Side-chain swaps in an antibody Fv against the leucurolysin-B disintegrin domain

The target was the disintegrin domain of leucurolysin-B, a zinc metalloproteinase from the snake Bothrops leucurus. Its sequence was: PPVCGNELLEMGEECDCGSPRNCRDLCCDAATCKLHSWVECESGECCDQCRFIKAGNVCRPPRKECDVAEACTGQSAQCPTDDFKRN

The site consisted mostly of loops, mixing charged and polar side chains with a few hydrophobic ones. The binder was an antibody Fv, numbered here sequentially along each chain, and it started as: VH: QVQLVQSGAEVKKPGASVKVSCKASGYGSSITVLNWMRQAPGQGLEWMGWINSYKDDATYADKFQGRVTFTLDTSISTAYMELSRLRSDDTAVYYCARPTTKIAGGYAIGIWGQGTLVTVSS VL: DVVMTQSPLSLPVTLGQPASISCRSSQSLLDSDGDNLLHWYLQKPGQSPQLLIYEASNRASGVPDRFSGSGSGTDFTLKISRVEAEDVGVYYCMQDRYFPPTFGQGTKLEIK

This is the structural model for those sequences.
């Protein structure tokens, strides 16, 4: 059966970072091998400390004069795809 | 850009206490996990512990257990480290620091405050 | 506690020449995901430490590619392919695989 705390991601676990004292994964509740209830994301250009970065924070600057800066939406860990400015 | 700005240098006598503040600003101004380290003059770095705001709980290195307290005021994005019963060998620069953004399955401490010199002398 | 041992402790280097710093841990730092939880920091004179390399081999944002990290398990190396004047400072390895996080003693790099 799955064993929480052995650092192996097994059936029924969302994460496994070992013992509570050794766990450096902020998002993982080491005692239960579940993500903490407050966790929104684990990684991504718009994820910081397990939470979505607030809307409006630039995650990718414009690449060309007609390109727009991409900003985090506050609802996703991913930076939005490219859009072009209208000239 | 997240920045951590610490309170100014302090001079204390043995037996006193010191409270160092660390304020977060920028898009990551919410403090979730904050580490505290110190560095005695001319010496290496020493981890003191950390606080997690969601658990409202602090973990202290064994050496400091019973003498140090970490607190957090989330309303002003400011953490505090209080060290009591100061000794001359507590003279050090004290740093707050937080993990960088998780990349490839891990967090490394990558965002550091500027440091606060605490001098303990009679 | 995991003991982190750096060598050399003092490293005088001629500008433009390579430099290499060793870090050895008393326990394996390899986690179950295959990541080595070993990080390198540079503390320039009068400054806070700055992250150079995370998880043994990944350069942090803004770090020049003349810095590289390698190693696994218990033996790790930081290399600078060509030392520049701004590379002066004290280099630390640090592990956060096991509680408590621990640092090496530091390697002071100086231009000779």
């Amino acid at each position: 059966p799955p064993v929480c705390g052995n650092e192996l991601l097994e059936m029924g676990e969302e994460c496994d970072c070992g013992s509570p004292r050794n766990c450096r994964d902020l998002c993982c509740d080491a005692a239960t091998c579940k993500l903490h209830s407050w966790v929104e994301c684990e990684s991504g250009e718009c994820c910081d400390q397990c939470r979505f970065i607030k809307a409006g924070n630039v995650c990718r600057p414009p690449r060309k004069e007609c390109d727009v800066a991409e900003a985090c939406t506050g609802q996703s860990a991913q930076c939005p795809t490219d859009d072009f400015k209208r000239n | 850009q997240v920045q951590l700005v610490q309170s100014g240098a302090e001079v204390k006598k043995p037996g006193a206490s010191v409270k160092v503040s660390c304020k977060a600003s920028g898009y990551g101004s919410s403090i979730t996990v904050l580490n505290w380290m110190r560095q005695a003059p001319g010496q290496g770095l020493e981890w003191m512990g950390w606080i997690n705001s969601y658990k409202d709980d602090a973990t202290y290195a064994d050496k400091f257990q019973g003498r140090v307290t970490f607190t957090l005021d989330t309303s002003i994005s400011t953490a505090y480290m209080e060290l009591s019963r100061l000794r001359s060998d507590d003279t050090a620069v004290y740093y707050c620091a937080r993990p960088t953004t998780k990349i490839a399955g891990g967090y490394a401490i990558g965002i550091w405050g500027q440091g606060t010199l605490v001098t303990v002398s009679s | 506690d995991v003991v982190m041992t750096q060598s050399p402790l003092s490293l005088p280097v001629t500008l433009g020449q390579p430099a290499s710093i060793s870090c050895r841990s008393s326990q394996s730092l390899l986690d179950s995901d295959g990541d080595n939880l070993l990080h390198w920091y540079l503390q320039k004179p009068g400054q806070s430490p700055q992250l150079l390399i995370y998880e043994a081999s990944n350069r942090a944002s803004g770090v020049p590619d003349r810095f590289s990290g390698s190693g696994s398990g218990t033996d790790f190396t930081l290399k600078i392919s060509r030392v520049e004047a701004e590379d002066v400072g004290v280099y630390y390895c640090m592990q956060d695989r096991y509680f408590p996080p621990t640092f090496g003693q530091g390697t002071k790099l100086e231009i000779k």

Initially, heavy T32 and V33 lay against target L26 and Q49, and heavy Y54 against target W38. Salt bridges joined heavy R98 to target D48, heavy D62 to target R21, and light R97 to target E7. All complexes were modeled, and the outcomes drawn from them were predictions, not measurements.

The first variant was heavy S30N/V33S/K102D. In CDR-H1, S30 had grazed target Q49, while V33 had rested on target L26 and hydrogen-bonded to Q49 through its backbone. K102, in CDR-H3, had brushed target D25 and E42. The variant ranked lower than the start and was dropped. It could not be placed reliably on the target, leaving the responsible swap unidentified.

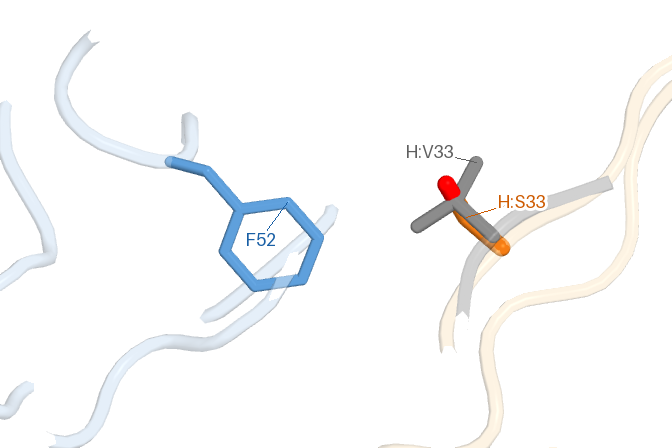
Heavy V33S is shown with target F52, with the old side chain gray, the new one orange and the target blue. Throughout, dashed lines are the polar contacts of just the one model drawn; the text follows the consensus of the predictions, so the two can differ.

Heavy A104P changed a CDR-H3 residue with no lasting target contact. Predicted affinity was about the same, so the start was retained. The proline also found no partner. Elsewhere, new contacts with target D48 and K54 may have offset losses at I53 and Q49.

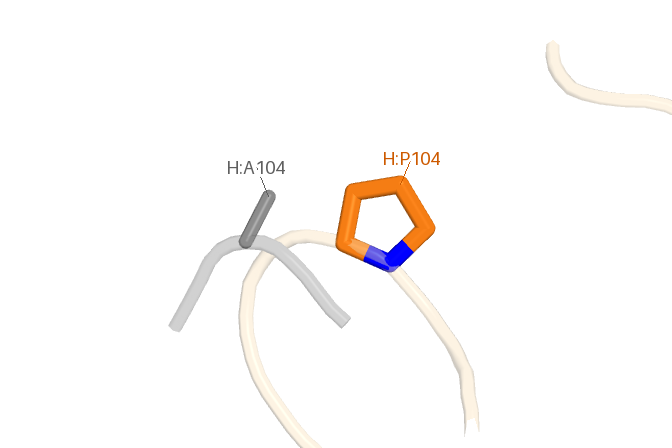
Heavy A104P is shown, with no target residue near enough to draw.

Heavy Y54E, in CDR-H2, was paired with light F99L, in CDR-L3. The tyrosine had leaned on target W38, and the phenylalanine on target R21, with a backbone hydrogen bond to N22. This variant ranked about level with the start and was not kept. The glutamate still met W38 and formed a salt bridge with target R51, but the binder shifted, losing the N22 bond and the salt bridge to R21. These changes plausibly canceled out.

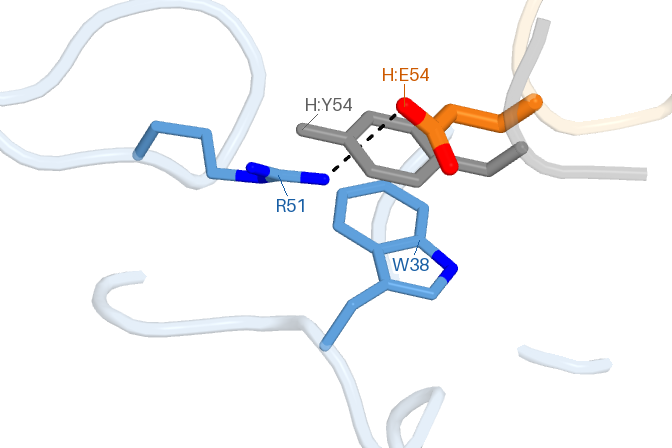
Heavy Y54E is shown with target W38 and R51.

Next came heavy T32V with light D33N. The threonine had contacted target L26 and Q49, whereas the CDR-L1 aspartate had no regular partner. The pair outperformed the start in silico and became the best design so far. The valine lay against target W38 and Q49, and heavy T101 reached target D48. Replacing a hydroxyl with a methyl probably suited the tryptophan's nonpolar face, although light N33, still out of contact, could have contributed.

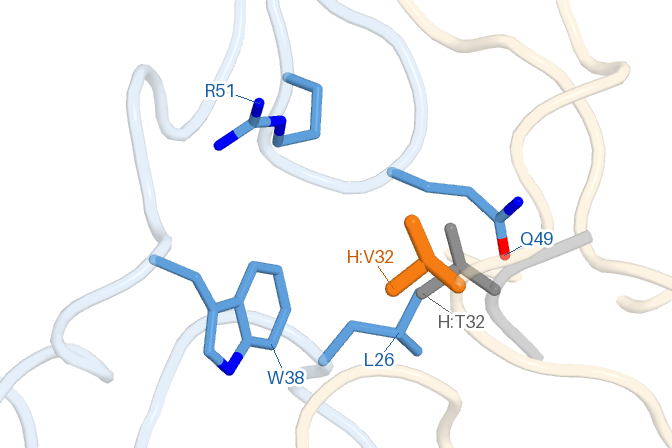
Heavy T32V is shown with target L26, W38, Q49 and R51.

On that design, heavy K102D/A104P replaced a lysine that skimmed target G44 and an alanine without steady contacts. Predicted affinity was far lower, and both swaps were discarded. No dependable complex emerged. Because A104P alone had been neutral earlier, suspicion fell on the charge reversal, which would have put a carboxylate near an acidic stretch of the target.

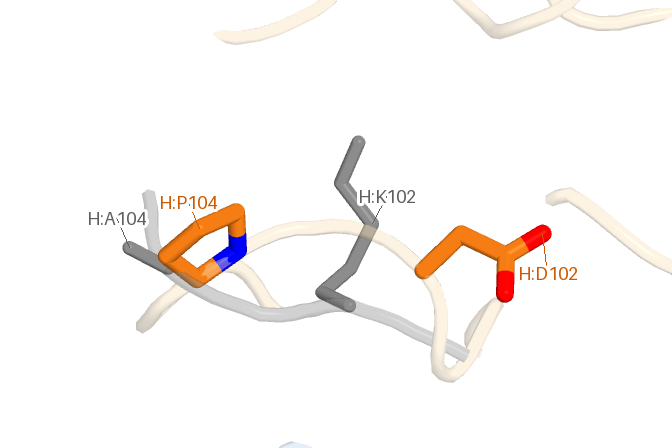
Heavy K102D/A104P is shown, with no target residue near enough to draw.

Another variant combined heavy V33S/G106I with light F99L. Heavy V33 had engaged target L26 and Q49, heavy G106 had just reached target R24, and light F99 had met target R21 and N22. By the model, it was less likely to bind than the best design so far. Its placement was uncertain, though shrinking two hydrophobic contact residues was a plausible cause.

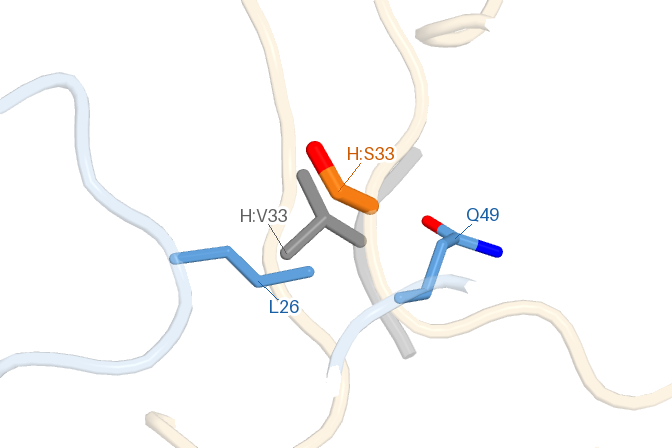
Heavy V33S is shown with target L26 and Q49.

Heavy S30N was then tried alone, at a serine that had no persistent contact in this design. The ranking hardly moved, and the serine stayed. The asparagine touched target R51 in a shifted complex that gained hydrogen bonds to target D48, Q49 and K54 but lost packing at D48 and R24, apparently an even trade.

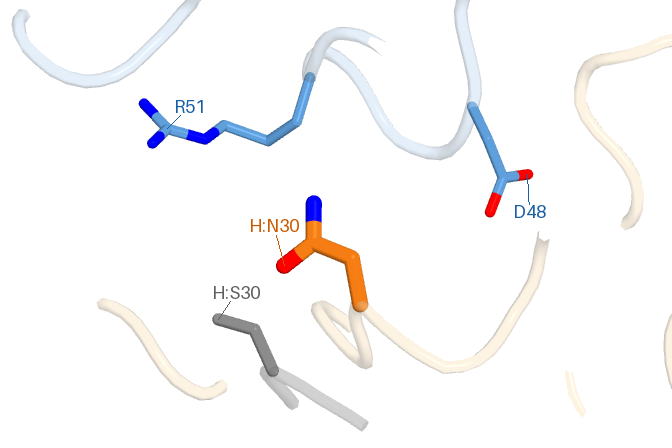
Heavy S30N is shown with target D48 and R51.

Heavy A104P/G105R with light F99L altered two unengaged CDR-H3 residues and the phenylalanine at target R21 and N22. Predicted affinity was essentially unchanged, and nothing was carried forward. The proline grazed target E42, while the arginine sat near the like charge of target R24. The binder moved, gaining contacts at target D48, Q49 and N57, but the light chain lost its bonds to target E7 and N22 and scarcely reached R21. Heavy V33 also lost its bond to Q49.

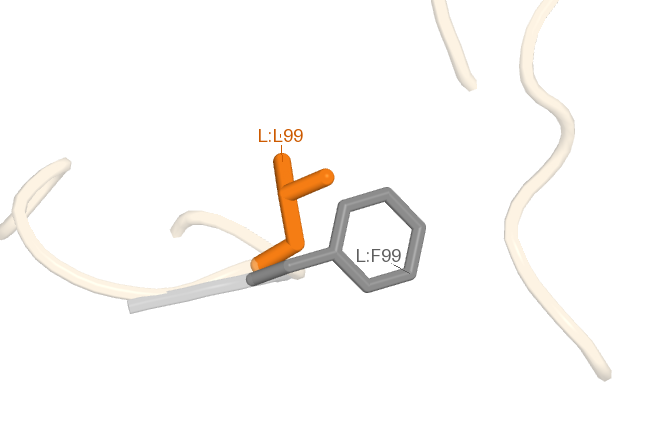
Light F99L is shown, with no target residue near enough to draw.

Heavy A104P and light F99L were also tested as a pair, replacing the same free alanine and the same partner of target R21 and N22. This variant underperformed the best design so far in silico and gave no trustworthy arrangement. It differed from the preceding variant only in lacking heavy R105, suggesting that the arginine had compensated for a cost of the pair.

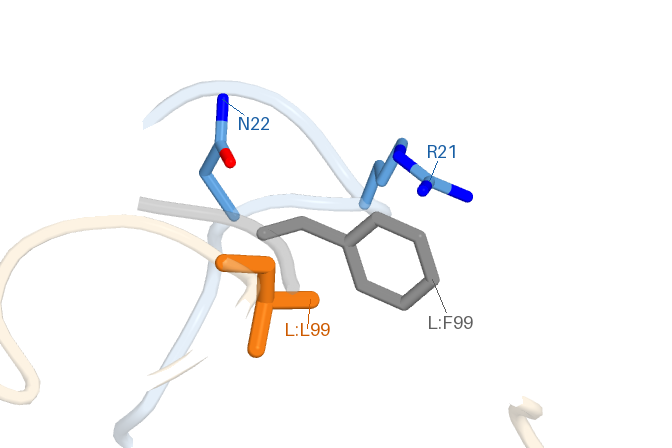
Light F99L is shown with target R21 and N22.

In heavy Y54M/T100A/G106I, the tyrosine had contacted target W38 and hydrogen-bonded to R51, the threonine had no stable partner, and the glycine had brushed target R24. The variant ranked about the same as the best design so far and was set aside. The methionine lay along W38 and R51, but the isoleucine still only skimmed R24. Heavy Y27 gained bonds to the backbone of target A55 and G56, perhaps balanced by lost packing at target D48 and Q49.

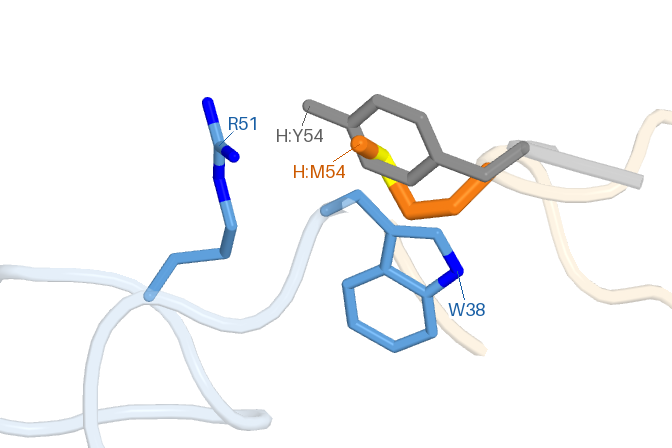
Heavy Y54M is shown with target W38 and R51.

Heavy Y54R with light Y98S replaced the tyrosine at target W38 and R51 and a CDR-L3 tyrosine that lightly touched target N22. Predicted affinity fell, and the swaps were rejected. Repulsion between the new arginine and target R51 was a reasonable explanation, but the complex was too uncertain to confirm it or to clear the light-chain swap.

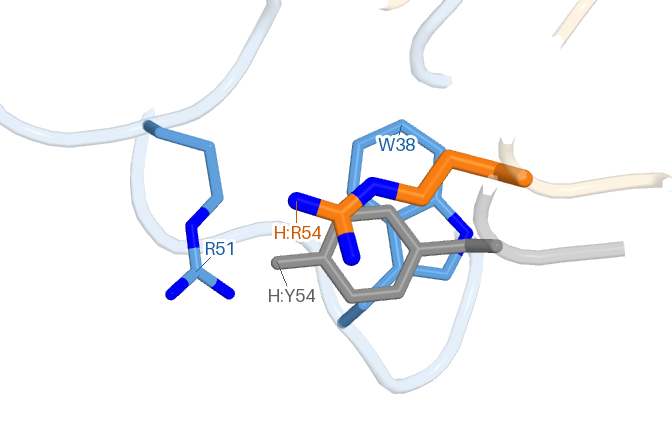
Heavy Y54R is shown with target W38 and R51.

Heavy Y54M/G106I/I109L revisited the tyrosine at target W38 and R51 and the glycine beside target R24, and also changed a CDR-H3 isoleucine lacking steady contacts. It ranked higher and became the best design so far. The methionine again met W38 and R51. This time heavy I106 settled against target R24 and L26, main-chain hydrogen bonds joined it to R24 and heavy A104 to L26, and heavy Y107 and light D96 closed around R24. Since Y54M/G106I had brought no gain alongside T100A, heavy L109, the retained T100, or both probably helped position the loop.

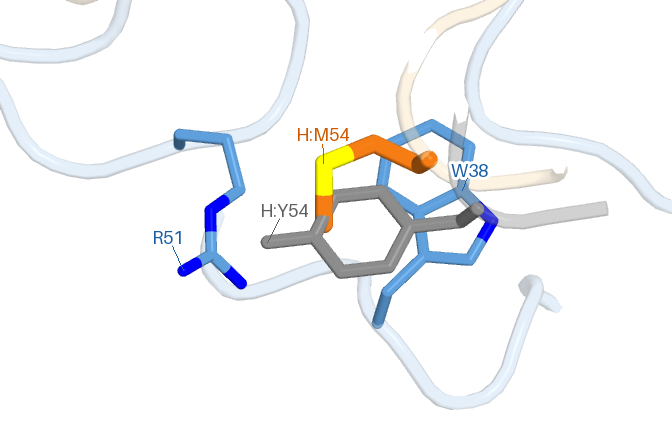
Heavy Y54M is shown beside target W38 and R51.

From there, heavy M54Y/K102P/I106G changed the methionine at target W38 and R51, a lysine now resting on target E45, and the isoleucine at target R24 and L26. The model judged it far less likely to bind, and it was dropped. No reliable placement was found. Removing the isoleucine while putting proline in place of the lysine may have disrupted CDR-H3.

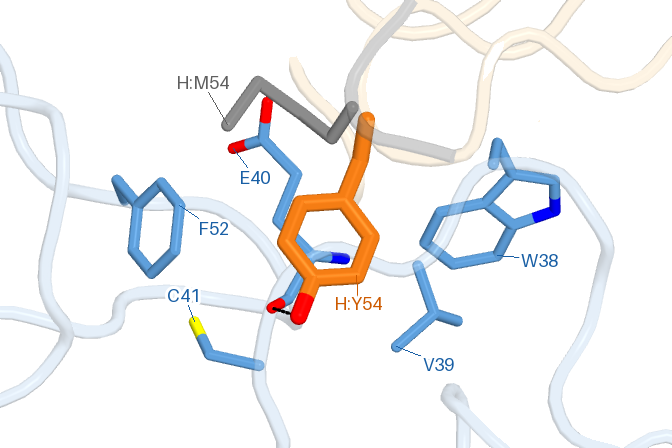
Heavy M54Y is shown with target W38, V39, E40, C41 and F52.

Heavy V32T/I106G was combined with light F99L. The valine had by now spanned target L26, W38 and Q49, the isoleucine R24 and L26, and the phenylalanine R21 and N22. This variant ranked far below the best design so far, and its position on the target was unresolved. Each swap reduced nonpolar surface at a contact, a likely cost that could not be divided among them.

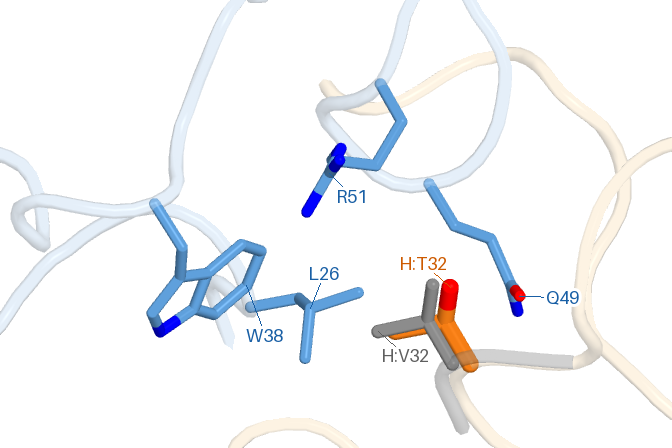
Heavy V32T is shown with target L26, W38, Q49 and R51.

Heavy G105R, on its own, replaced a glycine that had grazed target R24 and L26. Predicted affinity was higher, and the swap was kept. The arginine lay against R24 and formed a salt bridge with target D25, apparently outweighing both the nearby like charge and the lost contact between light D96 and R24. That bridge had been absent from the earlier, neutral variant containing G105R.

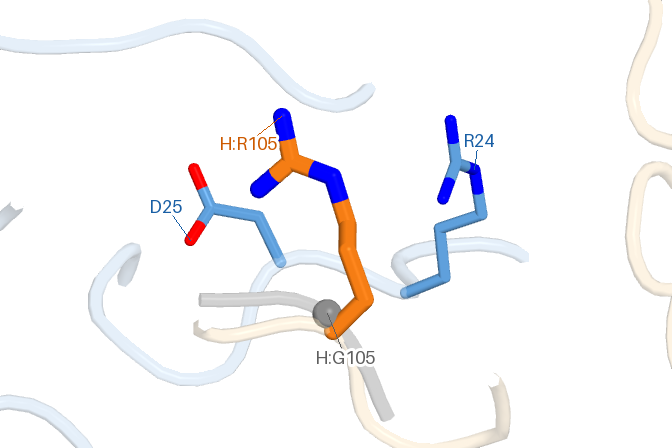
Heavy G105R is shown with target R24 and D25.

The best design overall carried heavy T32V/Y54M/G105R/I109L together with heavy G106I and light D33N. It ranked far higher than the start, and its interface was predicted with moderate confidence. Its sequence was: VH: QVQLVQSGAEVKKPGASVKVSCKASGYGSSIVVLNWMRQAPGQGLEWMGWINSMKDDATYADKFQGRVTFTLDTSISTAYMELSRLRSDDTAVYYCARPTTKIARIYALGIWGQGTLVTVSS VL: DVVMTQSPLSLPVTLGQPASISCRSSQSLLDSNGDNLLHWYLQKPGQSPQLLIYEASNRASGVPDRFSGSGSGTDFTLKISRVEAEDVGVYYCMQDRYFPPTFGQGTKLEIK

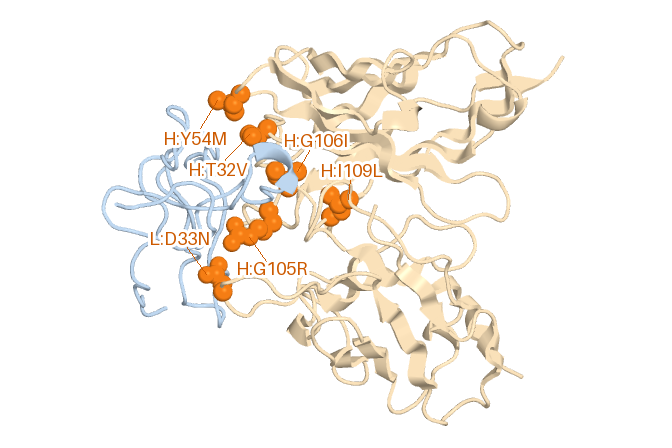
The whole final complex is shown with the target pale blue, the binder pale orange and the side chains that differ from the start as orange spheres.

The predictions favored nonpolar side chains around target L26 and W38: valines at heavy 32 and 33, isoleucine at heavy 106, and methionine at heavy 54, although none was tested in isolation. They also favored a CDR-H3 whose backbone paired with target R24 and L26, and whose basic residues met the target's acids, with heavy R98 at D48, K102 at E45 and R105 at D25. Of the retained swaps, only G105R showed a predicted benefit alone. The interface also rested on aromatic heavy Y27 against target D48, I53 and N57, aromatic light F99 against target R21, and salt bridges from light R97 to target E7 and heavy D62 to target R21.

On the evidence of combined swaps, the predictions disfavored aspartate or proline at heavy 102, serine at heavy 33, arginine at heavy 54, and a return to glycine at heavy 106. Leucine at light 99 never appeared in a variant that ranked higher.